# Nanobody substitutions against a BrnT family toxin

Target, a BrnT family toxin from Caulobacterales: MKVGFDPGKDASNRAKHGLSLADADLGDWKAAFIALDDRRDYGEFRWYAYLPIDGRVHVAIYTERGDVTWMISLRRANAREVRKYDELRRR

Starting nanobody, numbered sequentially along the chain: QVQLQESGGGLVQAGSSLRLACAATGSIASFRANGWYRQAPGKQRGMVAIITSNGRTRYADSVKGRFTISRDNAKNTVYLQMNSLKPEDTATYYCHAQIYDIDDEDIDFDSYWGQGTQVTVSS

Modelled complex:
């Protein structure tokens, strides 16, 4: 998978969440659950994913630009989100 | 519980049109987003078209200008108008619906799929 991001957003994400946006490339996207973010018109479609990385569920926010997954935010999932991921996986 | 049922698939010649329909059955549900996805043998399921509750749409590059997604909110039905069909469009087409509540610190969503309808396009 091709992962891209704004270096300023990466620095902010590291400061806020302790993670690089590049870490999304390590994710198990085949096991991800993906939802469209329709909260506002961003000029492009934004996506949320429950994304397993190294056995732990994360929340990724991204857009698609051509064949590049353009990362906006990456954080560890909270306990409720982990439970929701497990529910979705068992369906 | 939301249940989705597709209809309108079939075998057609290249250049033909088909209209797929996806009706929600069961409980009344407010869809935040609806979509059509397709899966050909040996391939992963891929997005074809998405429509949001506020009417924004997105299409896969391979179908832009040929396919149109629409909603009839009164009937809880989503349509995919497929024009100028090509053999490459042959796949099982799946209806998809999302209901979700998302904010920056917490996301929660449910995703529902139909059983699929076969579309086969012969040359």
């Amino acid at each position: 998978m091709k992962v891209g991001f704004d270096p300023g957003k990466d620095a902010s994400n590291r400061a806020k969440h302790g993670l690089s946006l590049a870490d999304a490339d390590l994710g198990d996207w085949k096991a991800a659950f993906i939802a469209l973010d329709d909260r506002r018109d961003y000029g492009e479609f934004r996506w949320y994913a429950y994304l397993p990385i190294d056995g732990r569920v994360h929340v990724a926010i991204y857009t698609e630009r051509g064949d590049v997954t353009w990362m906006i935010s990456l954080r560890r999932a909270n306990a409720r989100e982990v439970r929701k991921y497990d529910e979705l996986r068992r369906r | 519980q939301v249940q989705l049922q597709e209809s309108g698939g079939g075998l057609v010649q290249a250049g033909s049109s088909l209209r797929l329909a996806c009706a929600a059955t069961g409980s009344i549900a407010s869809f935040r987003a609806n979509g059509w996805y397709r899966q050909a043998p040996g391939k992963q399921r891929g997005m074809v078209a998405i429509i949001t509750s506020n009417g924004r749409t997105r299409y896969a590059d391979s179908v832009k200008g040929r396919f149109t997604i629409s909603r009839d909110n009164a009937k809880n039905t989503v349509y995919l108008q497929m024009n100028s069909l090509k053999p490459e469009d042959t796949a099982t087409y799946y209806c998809h619906a999302q209901i979700y509540d998302i904010d920056d610190e917490d996301i929660d969503f449910d995703s529902y799929w139909g059983q699929g309808t076969q579309v086969t396009v012969s040359s």

All structures and changes in binding described here were computed, and none was measured.

## D106E and D108E

Against the target, the D106E/D108E candidate was predicted to perform worse than the running best, which at this point was the starting design. Both substitutions lengthened an acidic CDR3 side chain while keeping its charge. Neither design could be placed reliably on the target, so no contacts explained the difference. The pair was dropped.

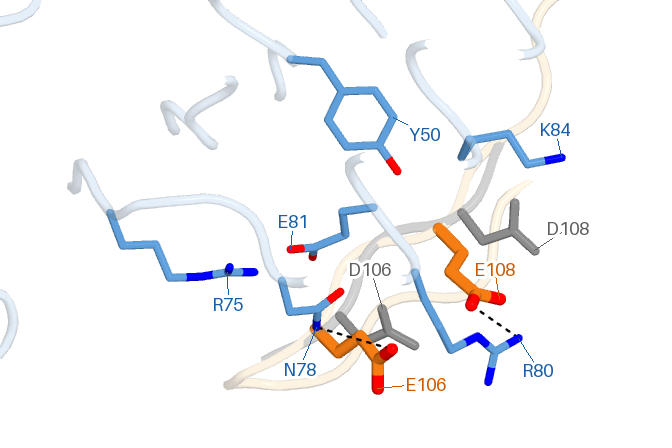
D106E and D108E with target Y50, R75, N78, R80, E81 and K84, with old side chains in gray, new ones in orange and target residues in blue. The close-ups each come from a single predicted structure, whose polar contacts are dashed; the text follows the consensus of the predictions, so the two can differ.

## D104I and S111P

Incorporating D104I and S111P reduced predicted affinity. The first replaced a CDR3 charge with a branched hydrocarbon, and the second restricted the loop's backbone. The binding mode stayed uncertain, and neither substitution was kept.

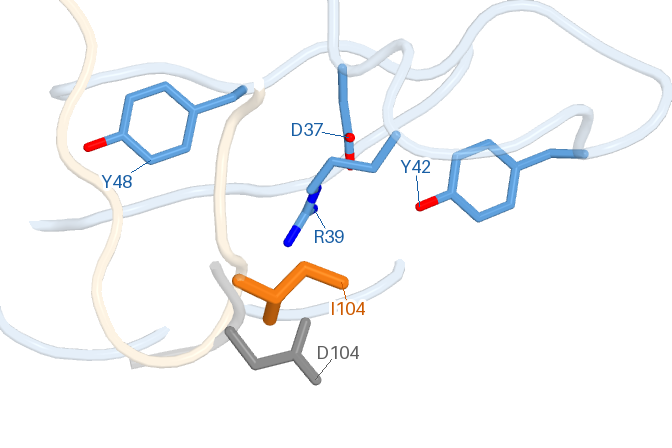
D104I with target D37, R39, Y42 and Y48.

## N54Q and D103E

With N54Q and D103E, the modelled affinity of the binder for the target fell. Each added a methylene group, one to a CDR2 amide and the other to a CDR3 acid. No dependable complex emerged, and the candidate was set aside.

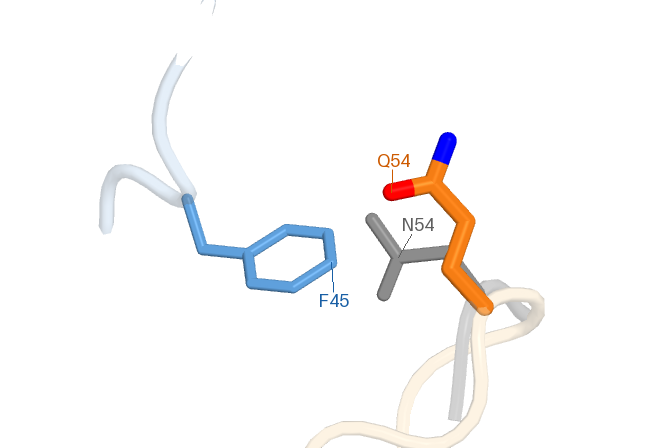
N54Q with target F45, with the old binder laid onto the new pose.

## I107R and D110N

Next to the running best, the I107R/D110N candidate was predicted to bind the target worse. Together the substitutions made the acidic CDR3 less negative and removed a hydrophobic side chain. The model still did not settle on an interface, and both were discarded.

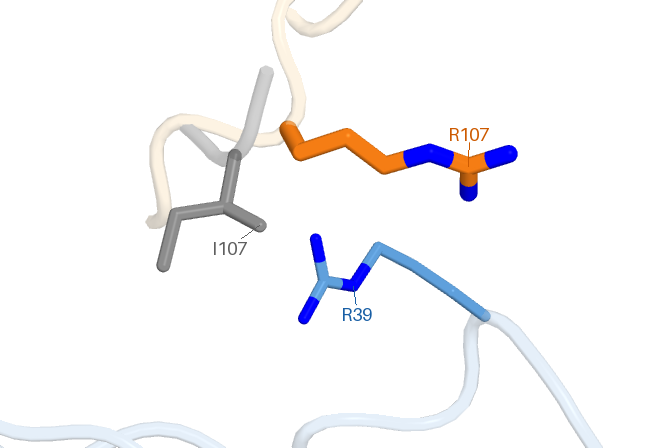
I107R with target R39, with the old binder superimposed on the new pose.

## Y100N and I107S

The Y100N and I107S changes hurt computed binding. They exchanged two large, mostly nonpolar CDR3 residues for small polar ones. This may have left less surface to bury, but there was no trustworthy structure to check that against. The starting design was retained.

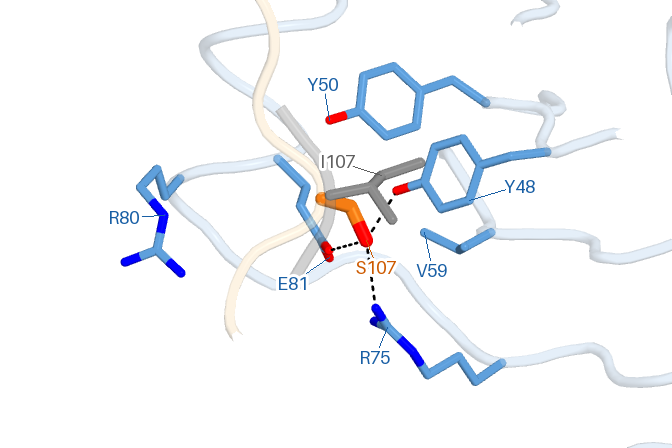
I107S with target Y48, Y50, V59, R75, R80 and E81.

## T52R

Swapped into the running best, T52R impaired predicted binding to the target. It put a long, positive side chain in place of a compact CDR2 threonine. The binder's placement was uncertain with either residue, and the threonine stayed.

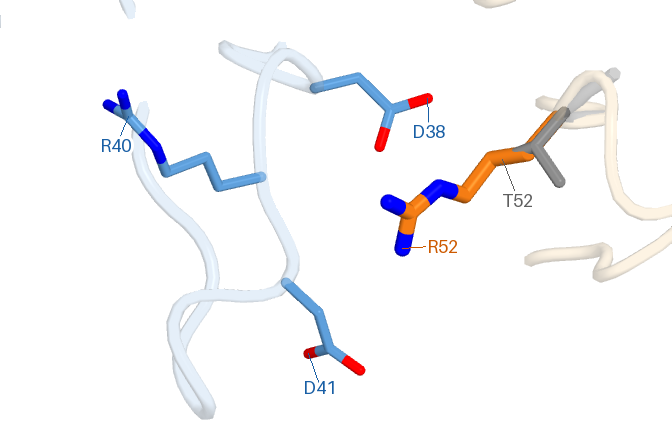
T52R with target D38, R40 and D41, with the old binder laid onto the new pose.

## Y100K and D110E

Against the target, the Y100K/D110E candidate was expected to perform worse than the running best. In CDR3, an aromatic ring gave way to a flexible cation and an acid grew longer. With the complex still poorly defined, the cause was unclear. Neither was carried forward.

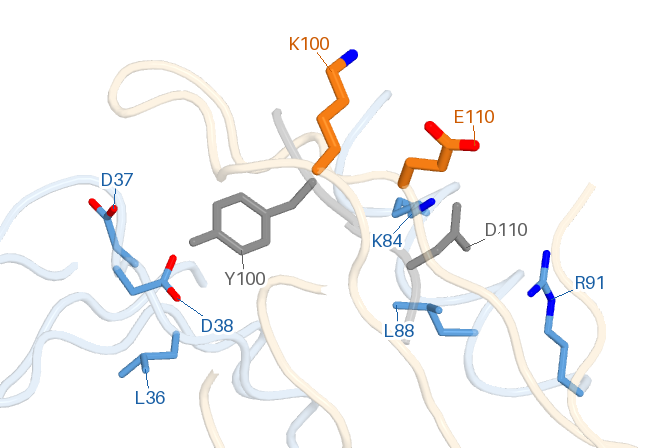
Y100K and D110E with target L36, D37, D38, K84, L88 and R91.

## E105G

Incorporating E105G lowered computed affinity. Glycine removed a negative charge and allowed CDR3 more freedom of movement, but no convincing docked arrangement resulted. The starting design remained the running best.

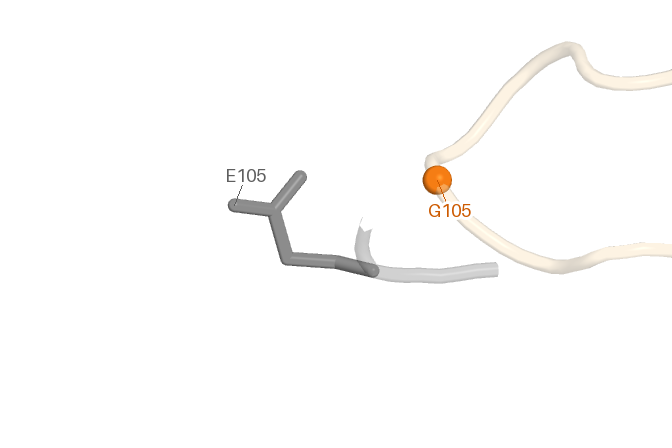
E105G with the old binder overlaid on the new pose and no target residue near enough to draw.

## F109I

With F109I, the predicted affinity of the binder for the target rose, and the candidate became the running best. The model now gave a well-defined complex. The new CDR3 isoleucine nestled against target F33, A35, Y48, A49 and Y50, and its backbone formed a hydrogen bond with Y50.

These target residues form a largely nonpolar patch on the β-strands. Isoleucine is smaller than phenylalanine and favors an extended backbone, so it may have fitted where the ring could not. The phenylalanine had no reliable placement for comparison.

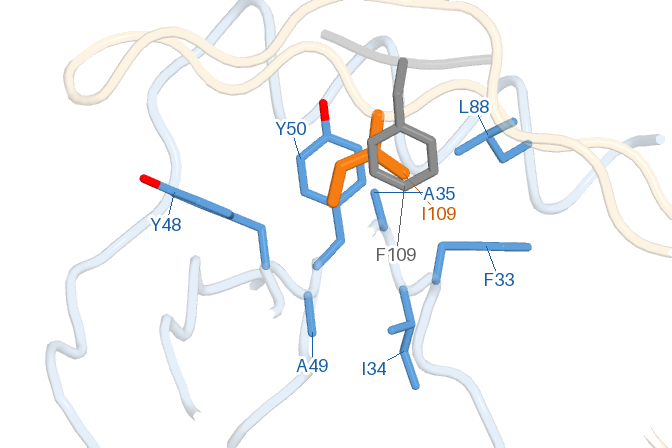
F109I with target F33, I34, A35, Y48, A49, Y50 and L88.

## R32T and D106S

Next to the running best, the R32T/D106S candidate was predicted to bind better, and both substitutions were carried forward. In CDR1, R32 had rested against target D38, which the threonine only grazed. In CDR3, D106 had formed a salt bridge with target R80 but also sat near the like-charged E81. The serine kept a hydrogen bond to target N78 and lay against E81 without that repulsion, while binder D103 took up a salt bridge with R80.

Relief of the charge conflict plausibly outweighed the losses elsewhere, which included the backbone hydrogen bond from binder I107 to target R80. Neither substitution was tested alone, so the credit could not be divided.

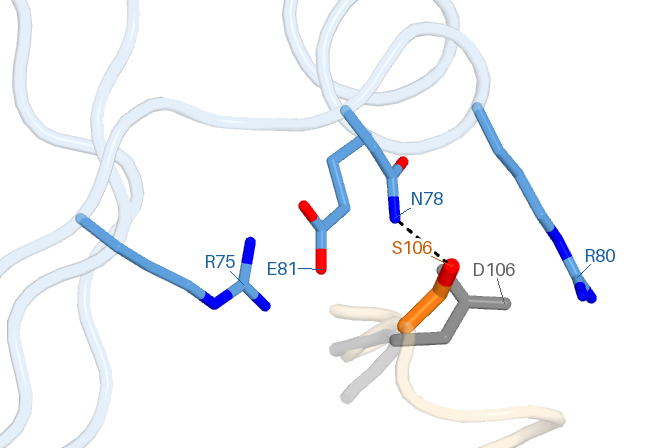
D106S with target R75, N78, R80 and E81.

## T52R and S111W

The T52R and S111W changes hurt predicted binding severely and were rejected. Binder T52 had sat against target D38, and S111 in CDR3 had lightly brushed target I34, L88 and R91. With both enlarged, the complex was no longer reliably defined. Crowding at either site was possible. T52R had already fared poorly alone, despite offering a charge that would seem to suit D38.

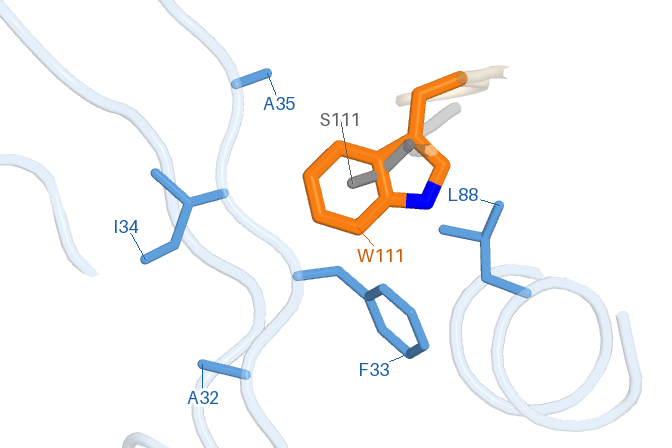
S111W with target A32, F33, I34, A35 and L88.

## N54D and Y112V

Swapped into the running best, N54D and Y112V left modelled binding about the same, and they were not kept. Binder N54 had only skimmed target D38, and the aspartate made no lasting contact. At the end of CDR3, Y112 had leaned on target R91 and hydrogen-bonded to it, whereas valine scarcely reached it.

Elsewhere, binder D110 lost its salt bridge with target K84 but met L88. Binder R56 left target F45 and bonded to the D38 backbone, while framework M47 moved against F45. These gains and losses may have cancelled.

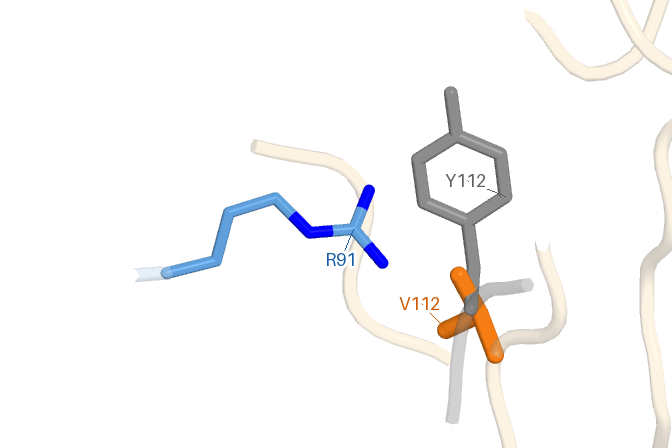
Y112V with target R91.

## Y100L

Against the target, the Y100L candidate was predicted to perform far better than the running best, and replaced it. The CDR3 tyrosine had contacted target A35, D37, R39 and Y48. Leucine kept these contacts except for R39, and binder I102 came to rest against target D37.

So small a shift in contacts did not fully explain so large a gain. A compact aliphatic side chain probably fitted beside A35 and Y48 more easily and let the loop settle. The earlier asparagine and lysine lacked that hydrophobic character, though both came in paired substitutions with uncertain structures.

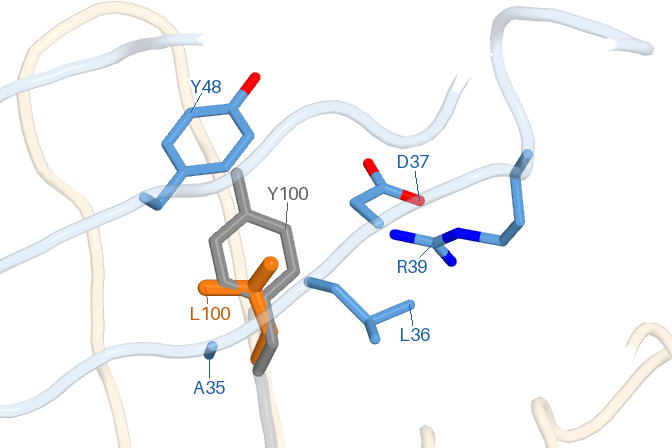
Y100L with target A35, L36, D37, R39 and Y48.

## I102L and I109T

Incorporating I102L and I109T sharply reduced predicted affinity, and the candidate was discarded. Binder I102 had lain against target D37 and Y48, while I109 had covered target A35, A49 and Y50. After the substitutions, the model could no longer place the binder with confidence.

Threonine is branched like isoleucine but is smaller and would bring a hydroxyl into the nonpolar patch. That made I109T the likelier cause, although it was not isolated.

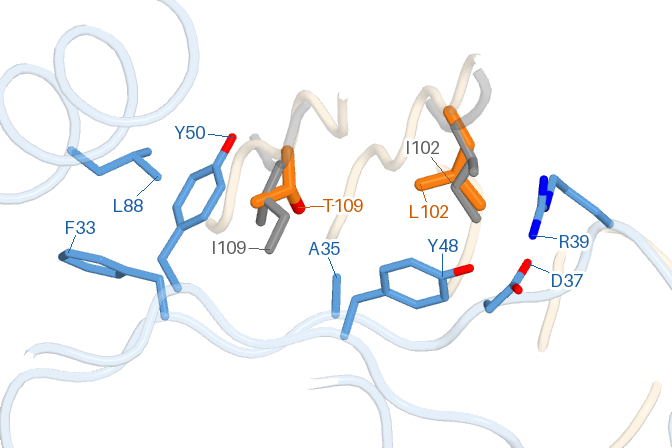
I109T and I102L with target F33, A35, D37, R39, Y48, Y50 and L88.

## I102F

With I102F, the computed affinity of the binder for the target stayed roughly where it was. The phenylalanine preserved the isoleucine's contacts with target D37 and Y48 and also reached R39. The site apparently had room for a larger hydrophobic group without rewarding it, which added to the suspicion on I109T in the previous candidate. Isoleucine was retained.

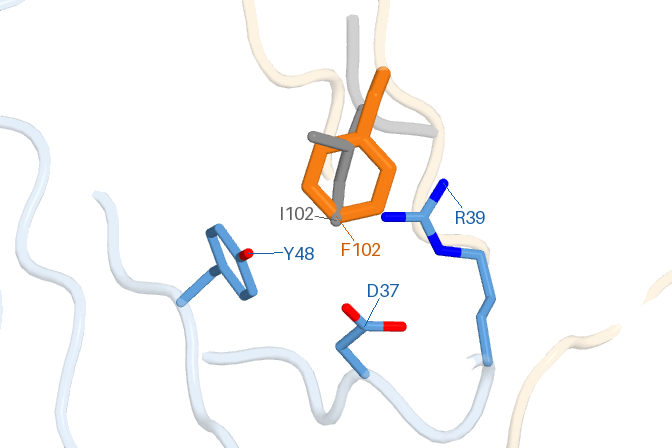
I102F with target D37, R39 and Y48.

## Y112W

Next to the running best, the Y112W candidate was expected to bind about equally well, and it was not adopted. Tyrosine and tryptophan both lay against target R91. Aromatic rings pair well with arginine, but the larger ring found no new partner. Since valine had also been tolerated alongside N54D, this position seemed to contribute little.

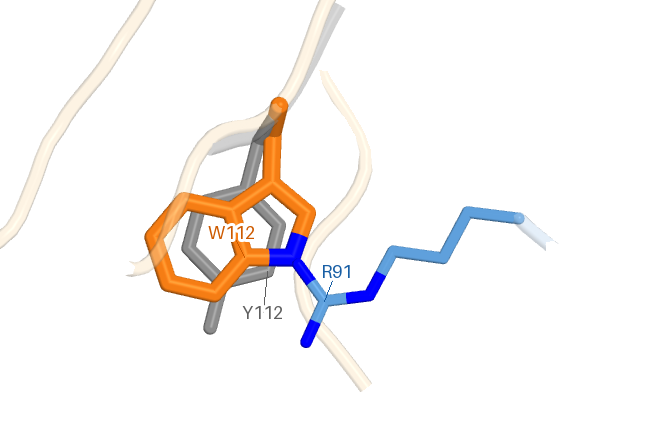
Y112W with target R91.

## S111Y

The S111Y change hurt predicted binding, so the serine stayed. Both residues made a backbone hydrogen bond to target R91. The tyrosine added contacts with target F33 and I34 and a hydrogen bond to the I34 backbone, and binder L100 gained a backbone hydrogen bond to target R39. Binder I50, however, lost touch with target W47.

The added contacts did not account for the decline. A bulky ring here may have nudged the binder away from its preferred seating, an idea consistent with the earlier candidate containing S111W.

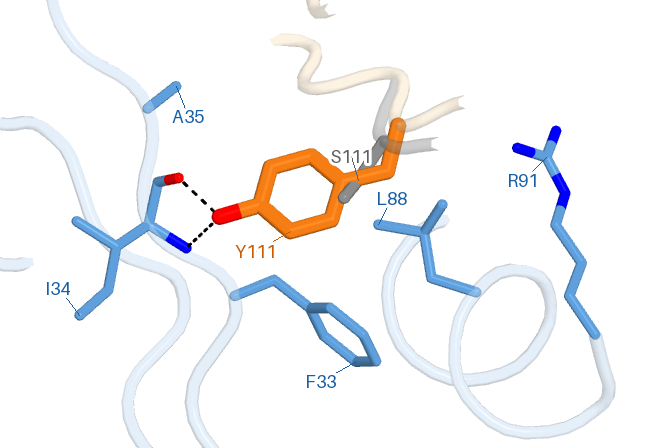
S111Y with target F33, I34, A35, L88 and R91.

## N54R and R58K

Swapped into the running best, N54R and R58K boosted predicted binding to the target, and both CDR2 substitutions were kept. Where N54 had hardly reached target D38, the arginine lay along D38 and R39 and hydrogen-bonded to their backbone. Binder R58 had rested on target F45. The lysine held that contact, added target W47 and formed a salt bridge with E64.

Arginine's length probably let it reach backbone carbonyls beyond the range of asparagine or aspartate. Lysine appeared to suit its site by laying its hydrocarbon stem on the aromatic rings and presenting its charge to the acid. Either substitution, or both, could have produced the gain.

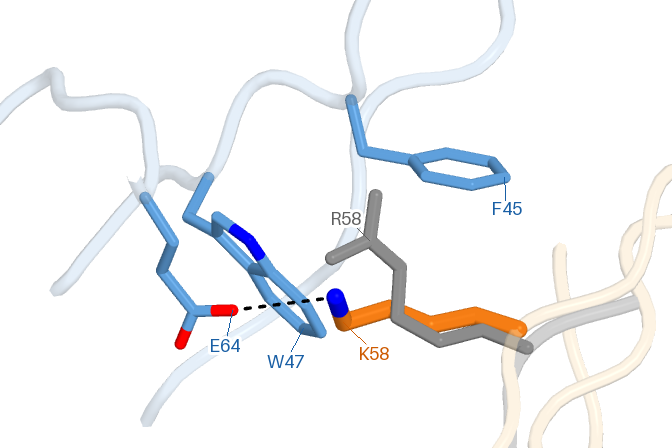
R58K with target F45, W47 and E64.

## Final design

The best design overall carried R32T, N54R, R58K, Y100L, D106S and F109I. It was predicted to bind far better than the starting nanobody, with a confidently modelled interface.

Final sequence: QVQLQESGGGLVQAGSSLRLACAATGSIASFTANGWYRQAPGKQRGMVAIITSRGRTKYADSVKGRFTISRDNAKNTVYLQMNSLKPEDTATYYCHAQILDIDDESIDIDSYWGQGTQVTVSS

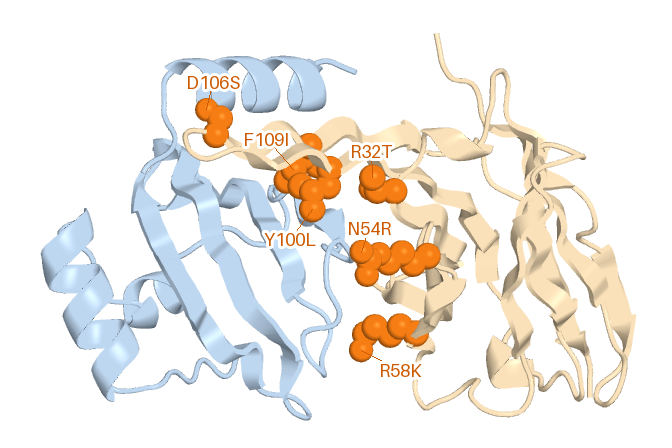
The whole final complex, with the target in pale blue, the binder in pale orange and side chains that differ from the start as orange spheres.

## What the predictions favor against this target

The predictions favored medium-sized aliphatic side chains in CDR3, covering the target's strand surface around A35, Y48, A49 and Y50. The clearest evidence was for binder I109 and L100, each of which outperformed an aromatic residue as a single substitution. Binder I107 extended this coverage to target V59, and both I107 and I109 made backbone hydrogen bonds to target Y50. Position 102 accepted isoleucine or phenylalanine.

Around this core, the favored design matched local charges. Binder D103 paired with target R80, D108 with K84, and D110 with K84 and R91, while a small, neutral S106 sat beside target E81. In CDR2, a compact T52 hydrogen-bonded to target D38, and long basic side chains reached further: R54 to the target's D38 and R39 backbone, R56 to D38 and D41, and K58 to E64, F45 and W47.

The predictions argued against arginine at binder position 52, bulky rings at 111 and phenylalanine at 109. On the weaker evidence of paired substitutions, they also disfavored polar residues at 100, 107 and 109 and an acid at 106. Larger rings at 102 and 112 brought no predicted benefit, and additional contacts did not by themselves mean better modelled binding.